Biochemist: The target is a phosphoesterase from an Armatimonadota bacterium, possibly just one domain, and the design is a 72-residue minibinder.

Target sequence: MKIGVLSDTHGNITALKRALDLFANVDLIVHAGDVLYHPPRLGCTEGYDVVACVNLLNGLDIPVVIAQGNCDAAVYEELLEMPVQSPYAYVVHDSSSIIVSHGHTLSRQQMIDLGERYGADYFISGHTHVPVLEKVGGLVLMNPGSPAIPKYQIDGRLIPSVGFIDDDGARIVDLDAEKTIVNI

Starting binder: MADDLYRIGLAVWDEGEWYRLRLSDDERVTAREAVERVKRYAEETGVKSVFIHLYDDDDEDFRPASLRGRRR

Predicted starting complex, target first:
Amino acid sequence: MKIGVLSDTHGNITALKRALDLFANVDLIVHAGDVLYHPPRLGCTEGYDVVACVNLLNGLDIPVVIAQGNCDAAVYEELLEMPVQSPYAYVVHDSSSIIVSHGHTLSRQQMIDLGERYGADYFISGHTHVPVLEKVGGLVLMNPGSPAIPKYQIDGRLIPSVGFIDDDGARIVDLDAEKTIVNI
Amino acid sequence: MADDLYRIGLAVWDEGEWYRLRLSDDERVTAREAVERVKRYAEETGVKSVFIHLYDDDDEDFRPASLRGRRR
């Protein structure tokens, strides 16, 4: 089992390609939403290309599952050729149960309650663009952050990030350094 | 919320595509029981990835879209 965890790619093909290069050996990708929408307040951003992102995701030879984010238009469900679900997506992969929700309407306690209700091993969220990795009982809460529009900083440097889940546990990786930020 | 009952829809990943099927046409179960049934289905059949859609009416609002074209 090796799972690549993404969120908040916001239509940036450069960021998506960087993330997928690190995911060369994963056997599932989960995406916690805000796949294609670029926030207008950021202006023109190099690498914004919705069609390229759709073609890249649709062209993958491994399963991809998406939870619809608050900025994801309903028309994206017609463009994307893999499961896209609201308010959350749920998958069983190699005996692990994973619930994915963008989380824009959920508190931390609500995420825990949903994870327990569904008997999930992992609850994956996005929206904040800030990585989170925390174990609560038998549940792992993970937010992979954003590879495209990071809001997490170390010493004034914004840290684009992705997540991994494998047989050894879960970790969040700094895309620029290609190093683990946190693991459990 | 603990008493909510659902029917189980699935998408299964096989040969580079997602295929839809239903696991329990007439029976409604809790979310926890649905997950247990899907895990048993995956174990018994050897399928690696199963997307689960839980619903409580006869109409299925399940998406993934058609999965053709990715293997052609």

Where do they meet?

Structural biologist: The binder's third strand pairs with the target strand bearing Tyr90 and Val92, and its helix lies near target Tyr118. All structures and binding outcomes here are predictions, not measurements.

Biochemist: The first trial swaps binder phenylalanine 51 to leucine and alanine 65 to lysine. What happens?

Structural biologist: Phe51, on the pairing strand, touches target Val65, Pro83, Gln85 and Ala89; Ala65, in a loop, grazes target Glu77 and Leu80. Together the swaps are expected to enhance affinity, so this becomes the reference that later trials build on. Leu51 keeps Pro83 and Gln85, while Lys65 hydrogen-bonds to target Gln68 and forms a salt bridge with Glu77. That charge pairing may help, though neither swap is isolated.

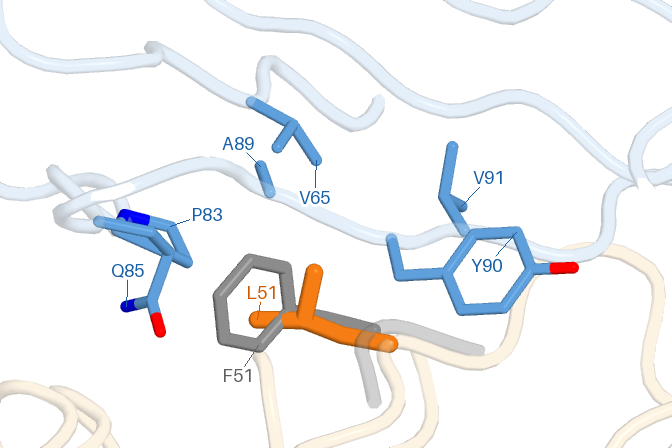
Phenylalanine 51 to leucine near target Pro83 and Gln85, with the old side chain gray, the new orange and the target blue. Only one of the repeated predictions is pictured each time, with dashes for its possible hydrogen bonds; the text goes by what most predictions agree on, which may be fewer bonds.

Biochemist: And valine 35 to isoleucine with serine 49 to tyrosine?

Structural biologist: Val35, on the helix, contacts target Tyr90; Ser49, on the pairing strand, touches target Pro63 and hydrogen-bonds to His93. Predicted affinity is far lower. Ile35 shifts to target Tyr118. Tyr49 reaches target Asp27 and Leu28, but the His93 hydrogen bond disappears, perhaps through crowding.

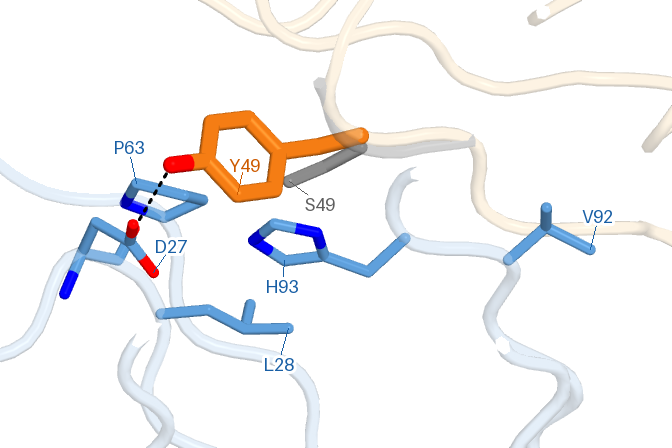
Serine 49 to tyrosine near target Asp27 and His93.

Biochemist: Lysine 48 to glutamate, with valine 50 to proline?

Structural biologist: Their backbones hydrogen-bond to the target, Lys48 to His93 and Asp94, Val50 to Val92. Computed binding goes down. Pro50 keeps its bond, but Glu48 loses steady contact, plausibly repelled by target Asp27 and Asp94.

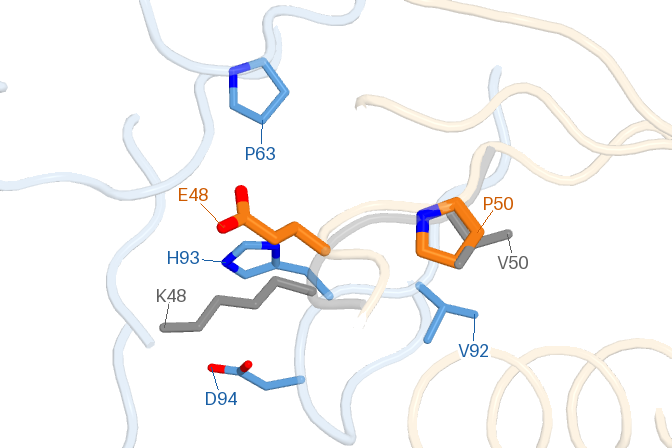
Lysine 48 to glutamate and valine 50 to proline near target Val92 and Asp94.

Biochemist: What about leucine 54 to isoleucine and lysine 65 to asparagine?

Structural biologist: Leu54 rests against target Tyr118, and Lys65 engages Gln68 and Glu77. The pair is expected to reduce affinity. Ile54 adds target Tyr90, but neutral Asn65 merely touches Glu77 and Val84, so the missing salt bridge may be the cost.

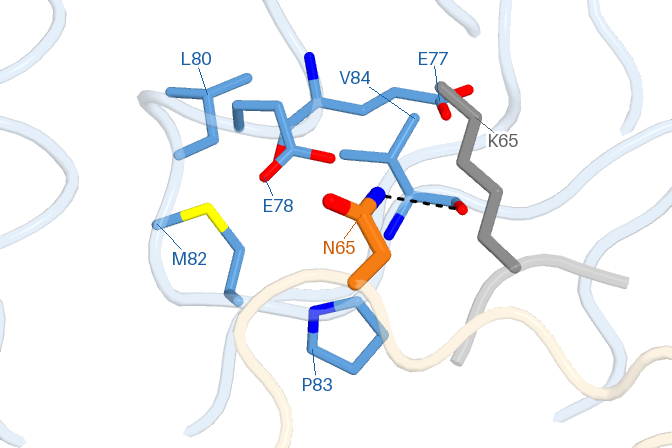
Lysine 65 to asparagine near target Glu77 and Val84, with the old binder laid onto the new pose.

Biochemist: Tyrosine 6 to tryptophan, plus proline 64 to valine?

Structural biologist: Both are in loops: Tyr6 hydrogen-bonds to target Tyr118, and Pro64 has no lasting partner. Predicted affinity is about unchanged, and the reference stays. Trp6 only brushes Tyr118 while Val64 meets target Pro83, possibly an even trade.

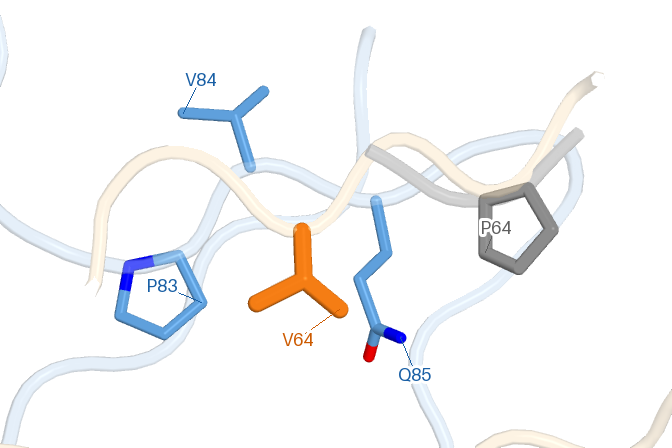
Proline 64 to valine near target Pro83, with the old binder laid onto the new pose.

Biochemist: Serine 49 to methionine and isoleucine 52 to valine?

Structural biologist: Ser49 contacts Pro63 and His93; Ile52 lies against target Tyr90 and pairs with its backbone. Computed binding goes down. Val52 preserves both interactions. Met49 adds target Leu28 but lacks serine's hydroxyl and loses the His93 hydrogen bond, a plausible cause.

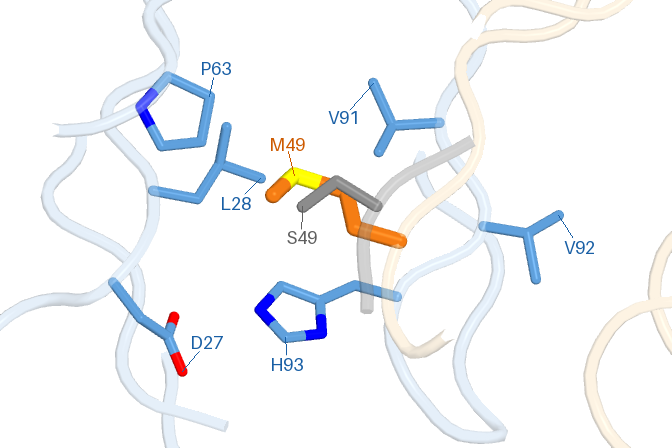
Serine 49 to methionine near target Pro63 and His93.

Biochemist: How about lysine 39 to glutamate with arginine 68 to serine?

Structural biologist: Lys39, on the helix, bonds to target Ser95's backbone and forms a salt bridge with Asp121. Arg68, in a loop, bonds to target Leu80's backbone and touches Glu81. Predicted affinity is lower. Glu39 just grazes Val92 and Ser68 holds nothing steadily. Both swaps remove positive charge beside target acids, which probably hurts.

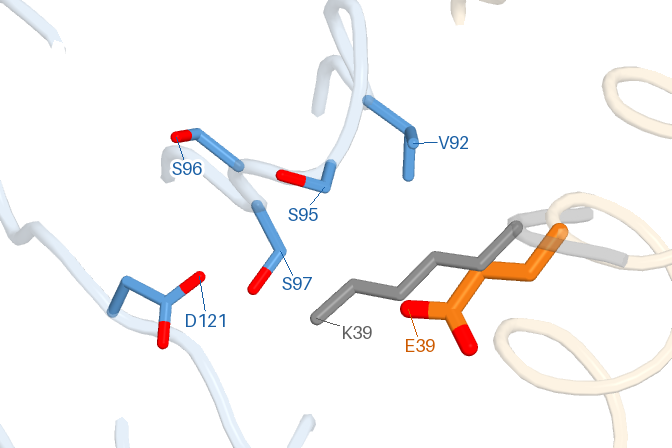
Lysine 39 to glutamate near target Ser95 and Asp121.

Biochemist: Arginine 32 to tyrosine and leucine 51 to threonine?

Structural biologist: Arg32, on the helix, bonds to target Glu116's backbone and touches Gln85's distant neighbor on the surface, Gly119; Leu51 contacts Pro83 and Gln85. These swaps are expected to reduce affinity. Tyr32 leans on target Tyr118, and Thr51 sits among Val65, Pro83 and Val91, bonding to Tyr90's backbone. That oily patch may suit threonine poorly, but Arg32's bond and binder Lys39's bonds vanish too.

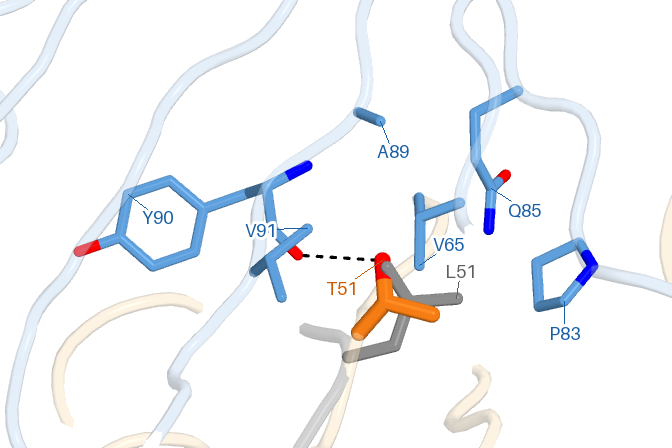
Leucine 51 to threonine near target Val65, Pro83 and Tyr90.

Biochemist: Lysine 39 to glutamate again, with leucine 51 to arginine?

Structural biologist: Lys39 holds Ser95 and Asp121, and Leu51 covers Pro83 and Gln85. Computed binding goes down sharply. No reliable pose emerges, so contacts can't explain it. An acid facing Asp121 and a charge in the nonpolar patch could both be costly.

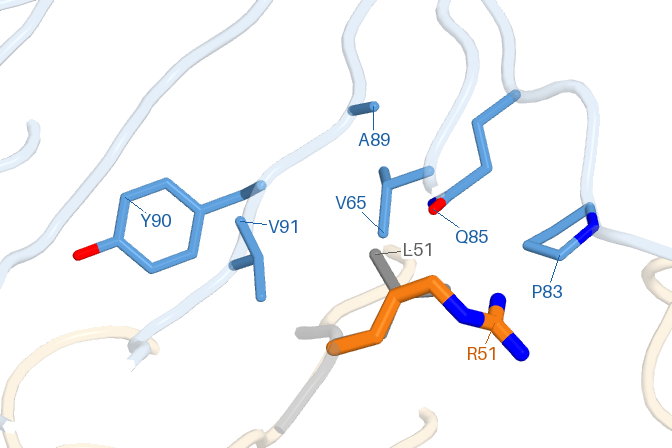
Leucine 51 to arginine near target Val65 and Pro83.

Biochemist: Leucine 54 to valine and arginine 63 to lysine?

Structural biologist: Leu54 touches Tyr118; Arg63, in a loop, has no stable contact. Predicted affinity is lower. Val54 still meets Tyr118 and Lys63 stays free, but binder Lys39 loses its bonds. The local contacts offer no clear reason.

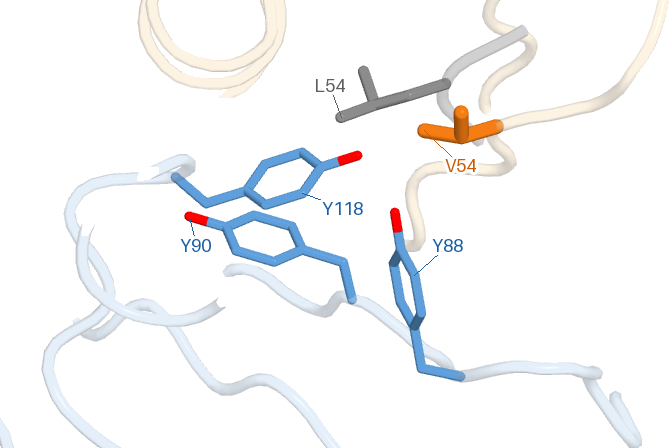
Leucine 54 to valine near target Tyr90 and Tyr118.

Biochemist: Arginine 32 to tyrosine, now with serine 49 to histidine?

Structural biologist: Arg32 engages Glu116 and Gly119, Ser49 Pro63 and His93. This is expected to reduce affinity greatly. Tyr32 finds no steady partner. His49 keeps a hydrogen bond to His93, yet binder Lys48 loses its own, and Lys39's bonds go. Every larger residue at 49 accompanies a decline, suggesting limited room, though always with a second swap.

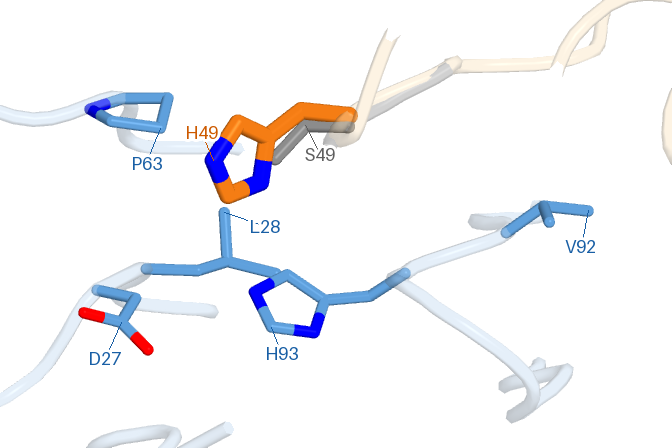
Serine 49 to histidine near target Asp27 and His93.

Biochemist: Tryptophan 13 to tyrosine and valine 38 to glutamine?

Structural biologist: Trp13, on the first strand, covers target Ile62 and Pro63; Val38, on the helix, touches target Val92. Predicted affinity is much lower. The complex cannot be placed with confidence, so weakened hydrophobic packing is only a guess.

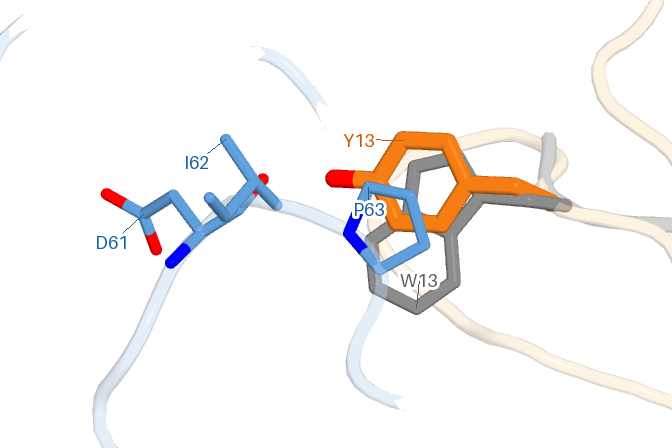
Tryptophan 13 to tyrosine near target Ile62 and Pro63, with the variant laid onto the earlier pose.

Biochemist: And tryptophan 13 to valine with histidine 53 to serine?

Structural biologist: Trp13 spans Ile62 and Pro63, while His53 only skims target Gln85. Computed binding goes down steeply. Ser53 skims it too, but Val13 reaches only Pro63, which binder Ser49 no longer touches. This patch probably needs tryptophan's broad ring.

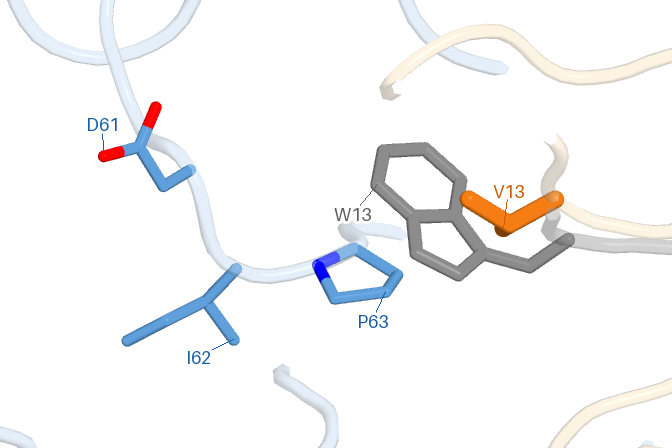
Tryptophan 13 to valine near target Ile62 and Pro63.

Biochemist: Aspartate 4 to tyrosine, with phenylalanine 62 to aspartate?

Structural biologist: Both sit in loops, Asp4 brushing target Arg117 and Phe62 without a steady partner. Predicted affinity holds roughly level, and the reference stays. Tyr4 brushes Arg117 and Asp62 grazes target Ser86, so both seem peripheral.

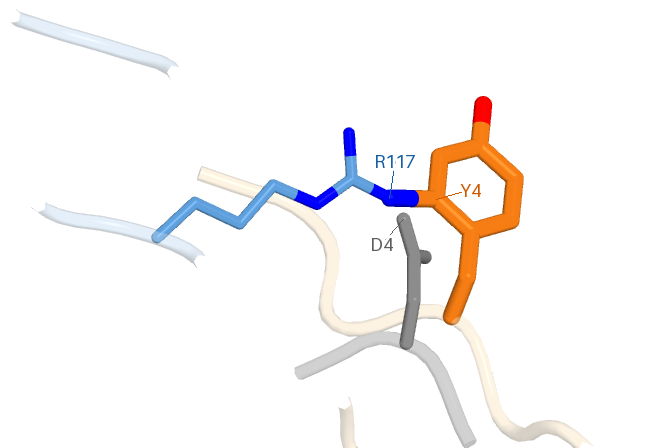
Aspartate 4 to tyrosine near target Arg117.

Biochemist: Lysine 48 to proline and arginine 68 to tyrosine?

Structural biologist: Lys48's backbone bonds to His93 and Asp94, and Arg68 engages Leu80 and Glu81. Predicted affinity is lower. Pro48 merely touches His93, and Tyr68 moves to target Met82. Both lose their hydrogen bonds, as does binder Lys39; at 48, proline's missing amide hydrogen may be responsible.

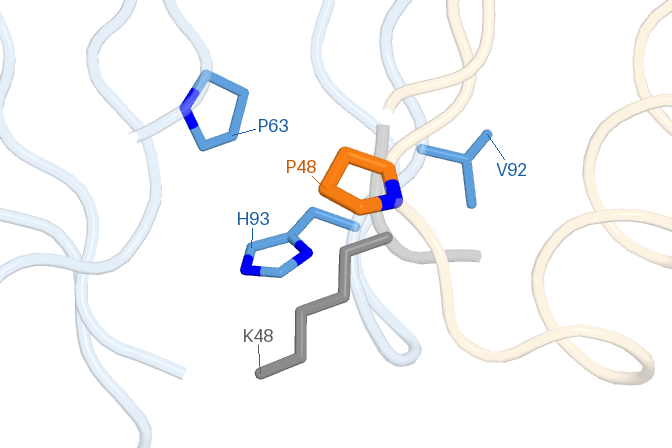
Lysine 48 to proline near target His93, with the old binder laid onto the new pose.

Biochemist: Valine 35 to phenylalanine and lysine 48 to arginine?

Structural biologist: Val35 touches only Tyr90, and Lys48 bonds through its backbone to His93 and Asp94. The pair is expected to enhance affinity and becomes the reference. Phe35 spreads across target Tyr90, Val92, Ser97, Ile99 and Tyr118, apparently filling a hollow that valine and isoleucine cannot. Arg48 retains the backbone bonds and adds salt bridges to Asp27 and Asp94. Either swap, or both, could be responsible.

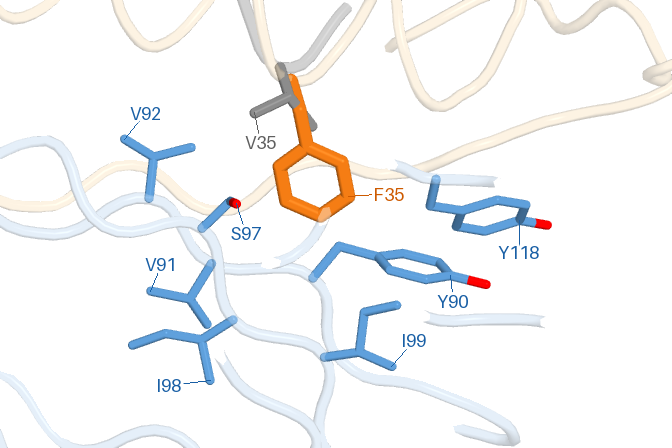
Valine 35 to phenylalanine near target Tyr90, Ile99 and Tyr118.

Biochemist: Which design is best overall?

Structural biologist: That one, carrying Phe35, Arg48, Leu51 and Lys65. Its predicted affinity is far higher than the starting design's, and the interface is confidently modelled, although Lys65's salt bridge is not among its main contacts.

Final binder: MADDLYRIGLAVWDEGEWYRLRLSDDERVTAREAFERVKRYAEETGVRSVLIHLYDDDDEDFRPKSLRGRRR

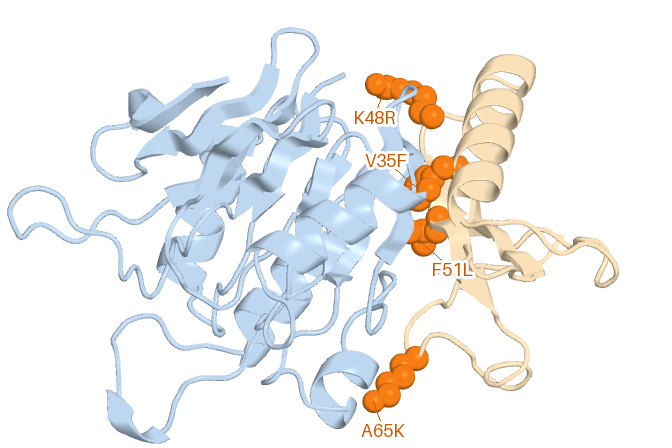
The final complex, target pale blue and binder pale orange, with changed side chains as orange spheres.

Biochemist: So what does this target want?

Structural biologist: The predictions favor backbone pairing from binder positions 48, 50 and 52 to target Asp94, Val92 and Tyr90, with hydrophobic side chains around it: Trp13 over Ile62 and Pro63, Phe35 by Tyr90 and Tyr118, Val38 on Val92, Leu51 on Pro83, and Leu54. They favor a small serine at 49, and basic residues at 32, 39, 48 and perhaps 65 and 68, facing target acids or backbone. Since the swaps come in pairs, each preference is an inference, but the predictions argue against acids at 39 or 48, proline at 48, bulk at 49, polar residues at 51 and a smaller side chain at 13.